# Minibinder substitutions against DNA polymerase III subunit psi

The target was DNA polymerase III subunit psi from Avibacterium.

Target sequence: MKRHQLLLQEMGLSQWQLVRPESLQGVVNIPIDEQVRLVIISETENLPTPLLEDILRSLDLKQNEYLAIHFDFIPHLHVSHEVHYWLLSENSEKIHRTLPYCQKALSQWHSPDWKTFMASPQEKRKLWQQIQGINP

Starting minibinder: SRHVITLKSVSLEEVVRVLRALGVTSERDLEDVRDLIEMGKKLKIKEARIVVEGDEMKLQLPWKPGATLELTFKKLN

Folding the sequences together gives this model.
Amino acid sequence: MKRHQLLLQEMGLSQWQLVRPESLQGVVNIPIDEQVRLVIISETENLPTPLLEDILRSLDLKQNEYLAIHFDFIPHLHVSHEVHYWLLSENSEKIHRTLPYCQKALSQWHSPDWKTFMASPQEKRKLWQQIQGINP
Amino acid sequence: SRHVITLKSVSLEEVVRVLRALGVTSERDLEDVRDLIEMGKKLKIKEARIVVEGDEMKLQLPWKPGATLELTFKKLN
Repeated sequence: MKRHQLLLQEMGLSQWQLVRPESLQGVVNIPIDEQVRLVIISETENLPTPLLEDILRSLDLKQNEYLAIHFDFIPHLHVSHEVHYWLLSENSEKIHRTLPYCQKALSQWHSPDWKTFMASPQEKRKLWQQIQGINP
Repeated sequence: SRHVITLKSVSLEEVVRVLRALGVTSERDLEDVRDLIEMGKKLKIKEARIVVEGDEMKLQLPWKPGATLELTFKKLN
């Protein structure tokens, strides 16, 4: 294709080196879009849709305003604006290792893993208390 | 100026060929490209973009709304 050929000719005179930031695990970076307001961190990337939709509706969030992501990817995030974090795990060591990477946090809400959370009206009430700033 | 090359399949051979042609010669750096492509395949990402702007070049794999996996390269000369 002519435009690719012209680009390759112009750029073949350059040399490029991979940027390796010291603060990231590896070199892969995941910049978060500006419309994302909530980052949901769990051990299950595909959260059950009906309950998640209810929570999003209660928070007045659209489908493109949250990111559901596994704990393993959090060190790769690049966050340029303030967001809420919701961490779902009973593993306190994993939470402790992950919290330093939760940059620009407006809030950090904690629940047990998703399966336990779904089965417990008490855990749902605890989440809403955290969202409202009632739970010390 | 800003240039964008879109690769419609996440093929390691095609990505590496284009990056070598653009001036990425470090084999260590190309191994990290392999790691990104393997991650993209596990996440079922089907497109890659190479974006060049000024002294920065980015290899991007759009993952889902709100998140893109990327590697960043810096111009040496």

All structures and effects on binding described here were computational predictions, and none was measured.

## I5M+K74Y

In the binder's first strand, I5 lay against target H4 and L7. In its fourth strand, K74 shared a backbone hydrogen bond with target Q17. Once I5M+K74Y was in the sequence, predicted affinity was essentially unchanged, and the starting design remained the running best.

M5 made no lasting contact, while Y74 kept the backbone bond, added a hydrogen bond to Q17 and rested against target Q17, L18 and V19. The loss and gain may have cancelled, or neither mattered much.

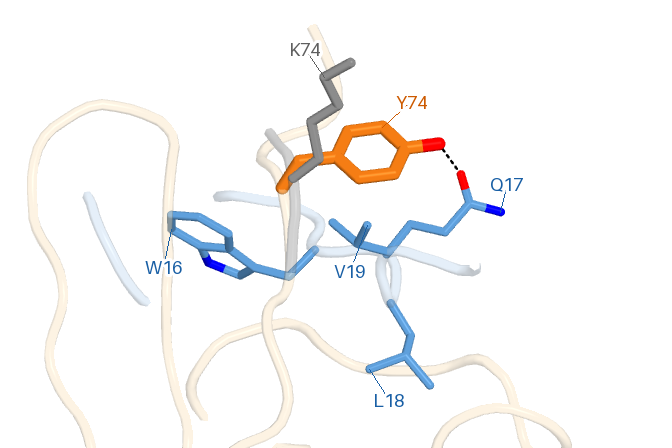
K74Y beside target W16, Q17, L18 and V19, with the old side chain gray, the new one orange and target residues blue. The close-ups each come from a single predicted structure, whose polar contacts are dashed; the text goes by what most predictions agree on, which may be fewer bonds.

## D32L+K64N

Binder D32, in the second helix, touched target L18 and V27 and formed a salt bridge with R20. Third-strand K64 lay against target L67 and hydrogen-bonded to the backbone of A68. With D32L+K64N, predicted binding worsened sharply.

The mutant could not be placed reliably on the target. Leucine cannot form the salt bridge and asparagine has less reach than lysine, so either substitution could have been responsible.

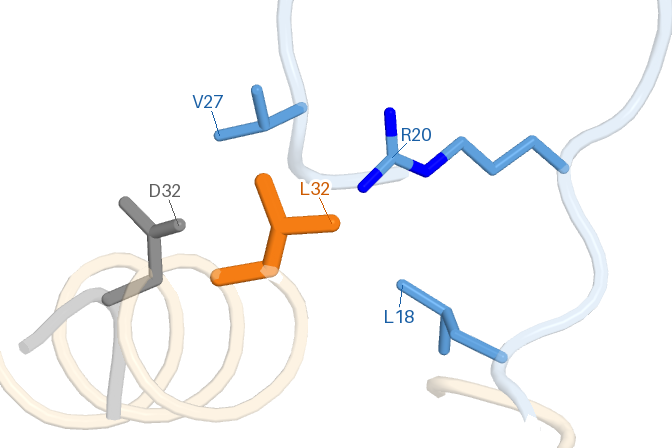
D32L with target L18, R20 and V27.

## A21S+T72I

A21, in the binder's first helix, grazed target L8 and G12. Fourth-strand T72 met target V19 through both a backbone hydrogen bond and packing. When A21S+T72I was introduced, the predicted verdict was improvement, and this mutant became the running best.

S21 only brushed G12, and I72 retained the contacts with V19. Binder K74 gained contact with V19 and K75 with target S14, while I5 left target L7. Isoleucine preserves threonine's strand-friendly branching and offers valine a more hydrophobic neighbor. That was a plausible source of the gain, although neither substitution was tested alone.

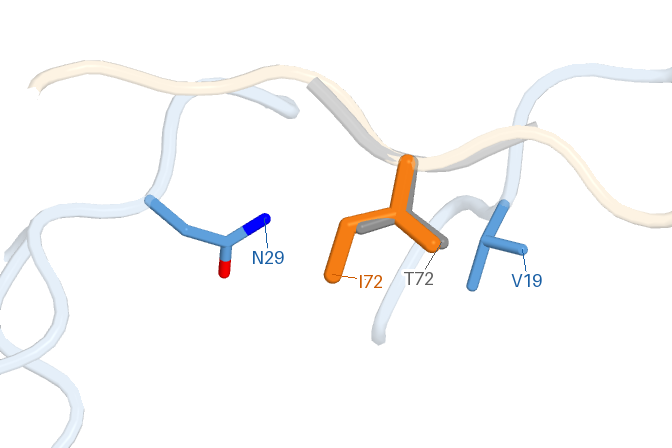
T72I with target V19 and N29.

## N77I

The binder's terminal N77 touched target S14 and hydrogen-bonded to the backbone of Q15. After N77I, the binder was predicted to bind much as before, and the substitution was not kept.

I77 found no stable partner, and binder K75 also lost S14. These contacts at the end of the chain apparently contributed little.

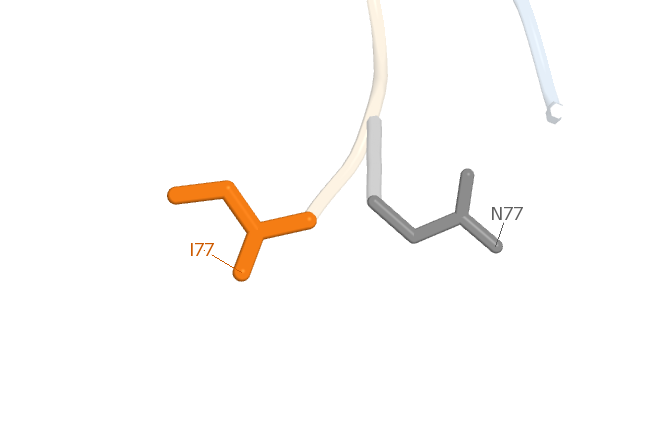
N77I, with the old binder superimposed on the new pose and no target residue near enough to draw.

## L36E

L36, in the binder's second helix, rested against target V28. Against the target, the L36E form was predicted to perform far worse than the running best.

E36 only skimmed V27 and V28, while binder L71 lost V28 and K75 lost S14. A carboxylate is costly to strip of water and gains little beside valines, so it probably disrupted this hydrophobic patch.

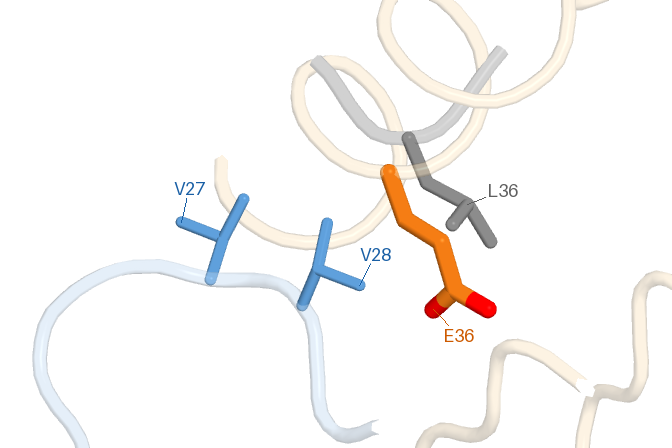
L36E with target V27 and V28.

## A67S

Binder A67, in the fourth strand, sat against target L67. Carrying A67S, the binder formed a modelled interaction much weaker than that of the running best.

S67 still touched that leucine, and binder E70 gained a hydrogen bond to target N29. However, binder W63 lost target F73 and K64 lost its packing against L67. The added hydroxyl may have fitted poorly in a snug, nonpolar site and unsettled the neighboring strand.

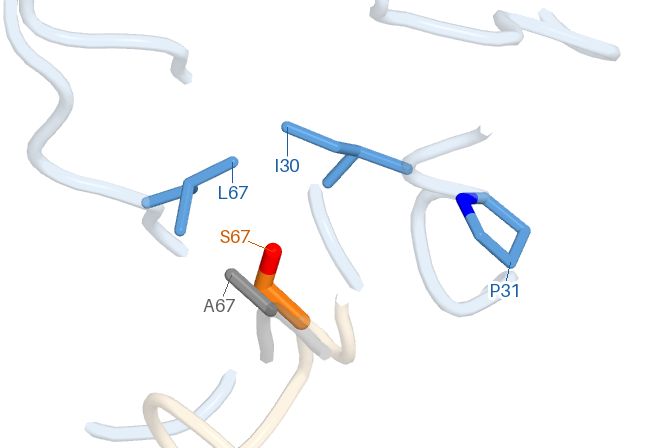
A67S with target I30, P31 and L67.

## R28P+F73I

R28, in the binder's second helix, touched target R20 despite their like charges. The binder's fourth-strand F73 covered target W16, Q17 and L18. With R28P+F73I in place, predicted affinity was much lower.

P28 had only marginal contact with R20, and I73 reached the same residues as phenylalanine. Binder G23 lost its backbone hydrogen bond to W16. Proline could have disturbed the helix, or the smaller isoleucine could have filled its site less well; this mutant did not separate the two.

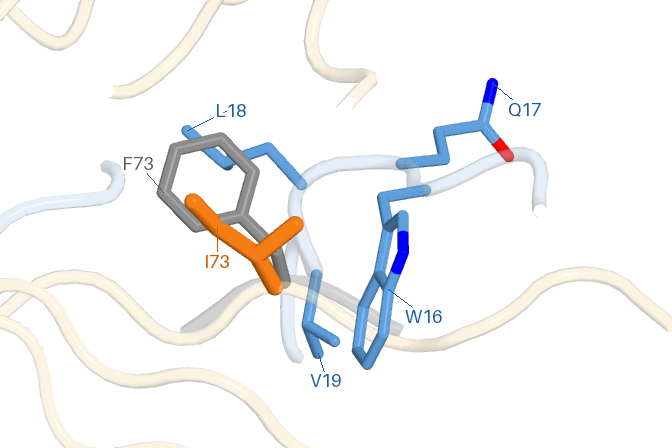
F73I with target W16, Q17, L18 and V19.

## E70H

Fourth-strand E70 made a backbone hydrogen bond with target N29 and lay against N29 and P31. The computed consequence of E70H was a large loss of binding.

H70 retained only P31. Binder D32 lost target V27, L36 lost V28 and W63 moved from target F73 to I30, while binder P65 picked up target N64. These scattered changes suggested that replacing the glutamate had shifted the binder's seating.

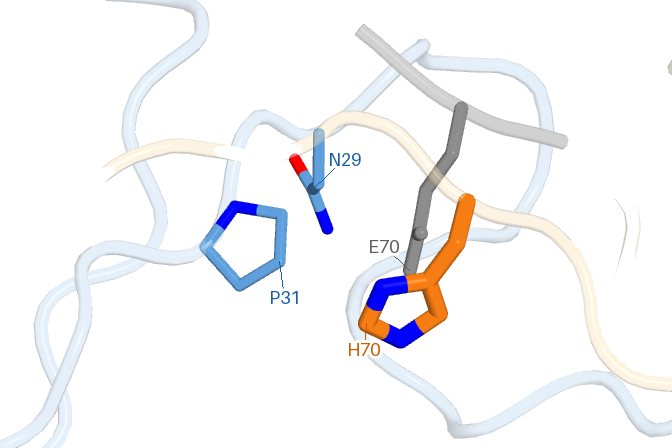
E70H with target N29 and P31.

## L69I+L71E

Both leucines belonged to the binder's fourth strand: L69 touched target V28 and I30, and L71 touched L18, V27 and V28. When L69I+L71E was introduced, the predicted verdict was severe impairment.

No dependable bound arrangement emerged. Placing a charge among hydrophobic target residues was the likelier cause, echoing L36E, but the altered branching at position 69 could also have contributed.

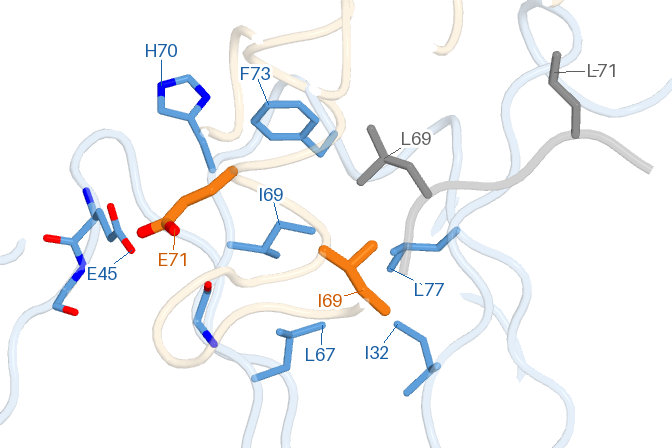
The L69I+L71E mutant overlaid on the earlier design's pose, with target residues including I32, L67, A68, I69 and F73.

## E56F

E56, in the binder's third strand, made only glancing contact with target W16. After E56F, predicted binding stayed about the same, so the running best stood.

F56 came no more firmly into contact with W16, and binder K74 lost V19. An aromatic ring probably offered little here because it did not settle against the tryptophan.

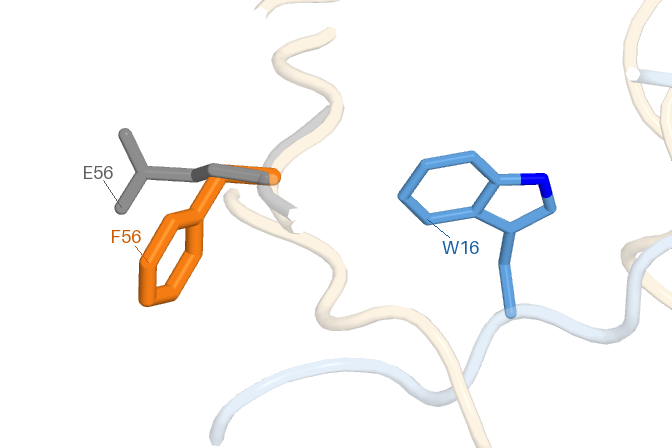
E56F with target W16.

## H3E+T6I

In the binder's first strand, H3 touched target L7, whereas T6 had no consistent partner. The H3E+T6I form was predicted to perform on a par with the running best and was not retained.

E3 exchanged L7 for packing and a salt bridge with target R3. I6 stayed out of the interface, and binder K75 lost S14. The new charge pair brought no evident benefit, perhaps because water competes well for charges at an interface's edge.

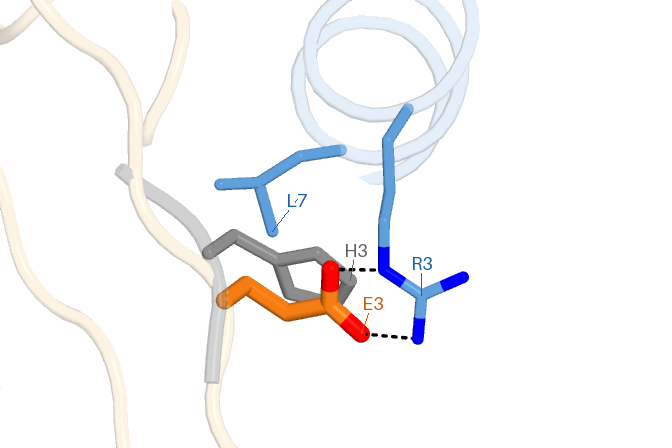
H3E with target R3 and L7.

## L36F

This mutant returned to the second-helix leucine that rested against target V28. Carrying L36F, the binder formed a predicted interaction stronger than that of the running best, and the substitution was carried forward alongside A21S+T72I.

F36 kept the contact with V28, although binder L69 lost its own. The gain therefore did not come from additional partners. Together with L36E, it suggested that this site rewarded nonpolar bulk, with the ring covering the valine more fully.

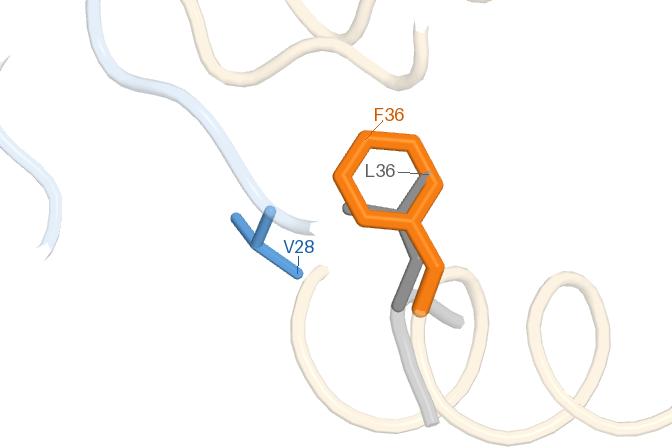
L36F with target V28.

## E70L

Binder E70 still lay along target N29 and P31, with a backbone hydrogen bond to N29. Once E70L was in the sequence, predicted affinity fell steeply.

L70 preserved all of these contacts, so they did not explain the result. Since histidine had also fared badly, glutamate's charge or shape may have mattered, although no salt bridge to the target was seen.

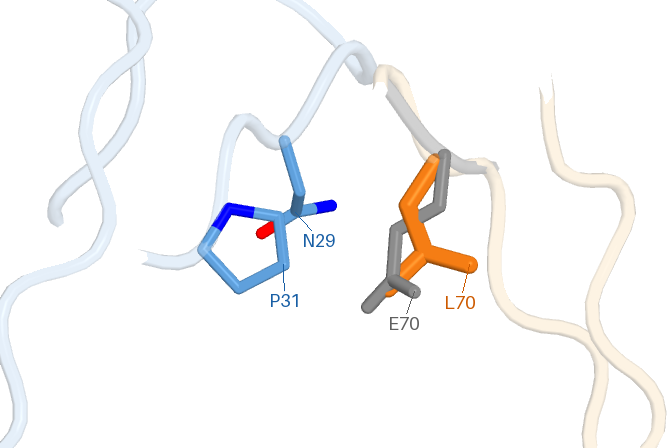
E70L with target N29 and P31.

## V24T+L71F

V24, in the loop after the binder's first helix, brushed target W16, while L71 nestled against target L18, V27 and V28. With V24T+L71F, modelled binding worsened.

T24 formed backbone hydrogen bonds with target S14 and W16, as binder G23 lost its bond to W16. F71 kept the leucine's partners, and binder L69 regained V28. Either the rearranged loop or crowding by the larger ring could have accounted for the decline.

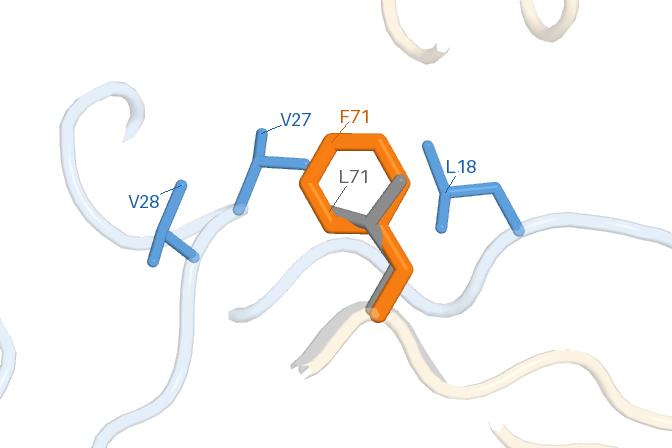
L71F with target L18, V27 and V28.

## R28D+V52L

Binder R28 sat against the like-charged target R20, and V52, in the second strand, touched target M11 and W16. When R28D+V52L was introduced, the prediction was no appreciable change, and the running best was retained.

D28 only grazed R20 and formed no salt bridge, while L52 kept M11 but lost W16. Relief of charge repulsion may have offset the lost packing, or both effects were small.

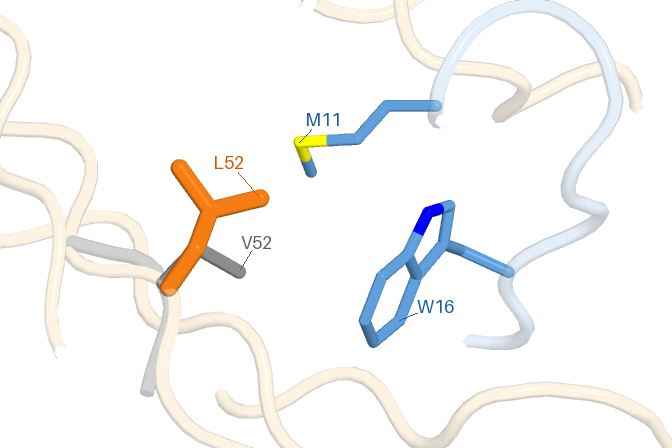
V52L with target M11 and W16.

## L71M+F73I

These fourth-strand residues shared target L18, with L71 also touching V27 and V28, and F73 also touching W16 and Q17. After L71M+F73I, the binder was expected to bind more loosely.

M71 no longer reached V28, whereas I73 kept its partners. Binder M39 also lost V28, and V52 lost W16. A more flexible side chain beside a smaller one probably loosened the hydrophobic packing, though their separate effects remained unknown.

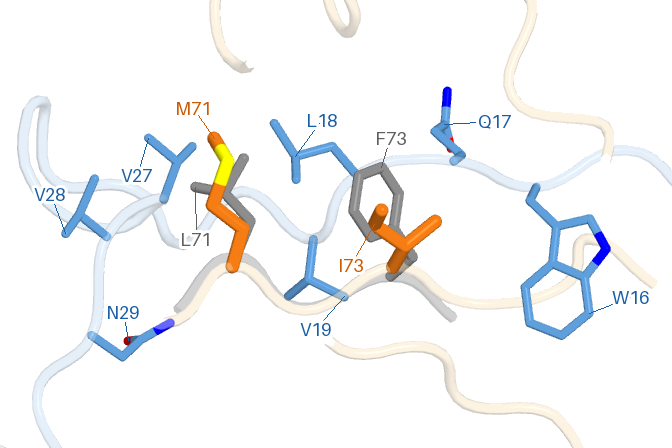
L71M+F73I with target W16, Q17, L18, V19, V27, V28 and N29.

## G23A+A67H

Binder G23, in the loop after the first helix, made a backbone hydrogen bond with target W16, and A67 sat against target L67. The G23A+A67H form was predicted to perform far worse than the running best.

A23 lost that bond and only skimmed the nearby target residues. H67 touched target I32, D33 and L67 and hydrogen-bonded to the D33 backbone. Binder L43 and W63 gained target I30 and M39 gained H76, but W63 lost target F73, F36 lost V28 and L22 lost its bond to W16.

As with A67S, a larger, more polar residue at position 67 may have displaced its neighbors. Alanine may also have restricted a loop conformation that glycine allowed.

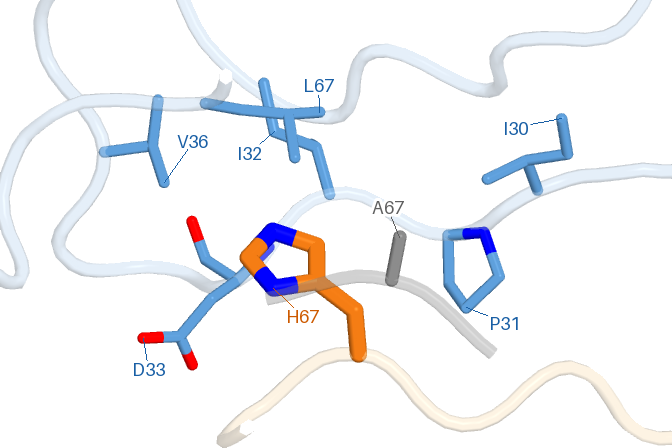
A67H with target I30, P31, I32, D33, V36 and L67.

## The final design

The best design overall carried A21S+L36F+T72I and was predicted to bind far better than the starting design, with a confidently modelled interface.

Final sequence: SRHVITLKSVSLEEVVRVLRSLGVTSERDLEDVRDFIEMGKKLKIKEARIVVEGDEMKLQLPWKPGATLELIFKKLN

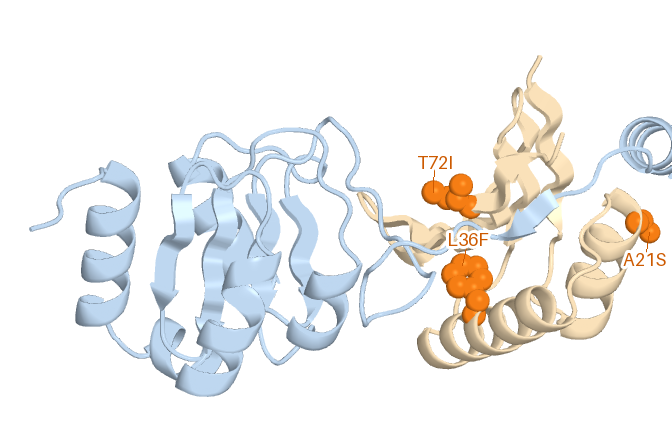
The final complex, with the target pale blue, the binder pale orange and side chains differing from the start as orange spheres.

## What the target wants from a binder

The predictions favored an interface built around the binder's fourth strand, with backbone hydrogen bonds from E70, I72, K74 and L76 to target N29, V19, Q17 and Q15. Binder L71 and F73 covered the hydrophobic surface formed by target W16, L18, V27 and V28. Every mutant that changed either was predicted to bind worse, though each carried a second substitution.

The clearest preferences came from single substitutions. The predictions favored a large nonpolar side chain at binder position 36, alanine over serine at 67, and glutamate over histidine or leucine at 70. On less direct evidence, they favored hydrophobic, branched I72, introduced with S21, and retention of G23, D32 and K64. Binder D29 and D32 supplied acidic partners for target R20, while W63 lay against target I69 and F73.

The predictions argued against charge facing target V27 and V28, added size or polarity at binder position 67, and probably disturbance of the G23 loop. Substitutions tried at binder positions 3, 5, 6, 56, 74 and 77, and the R28D+V52L pair, left predicted binding about level, even where they added contacts.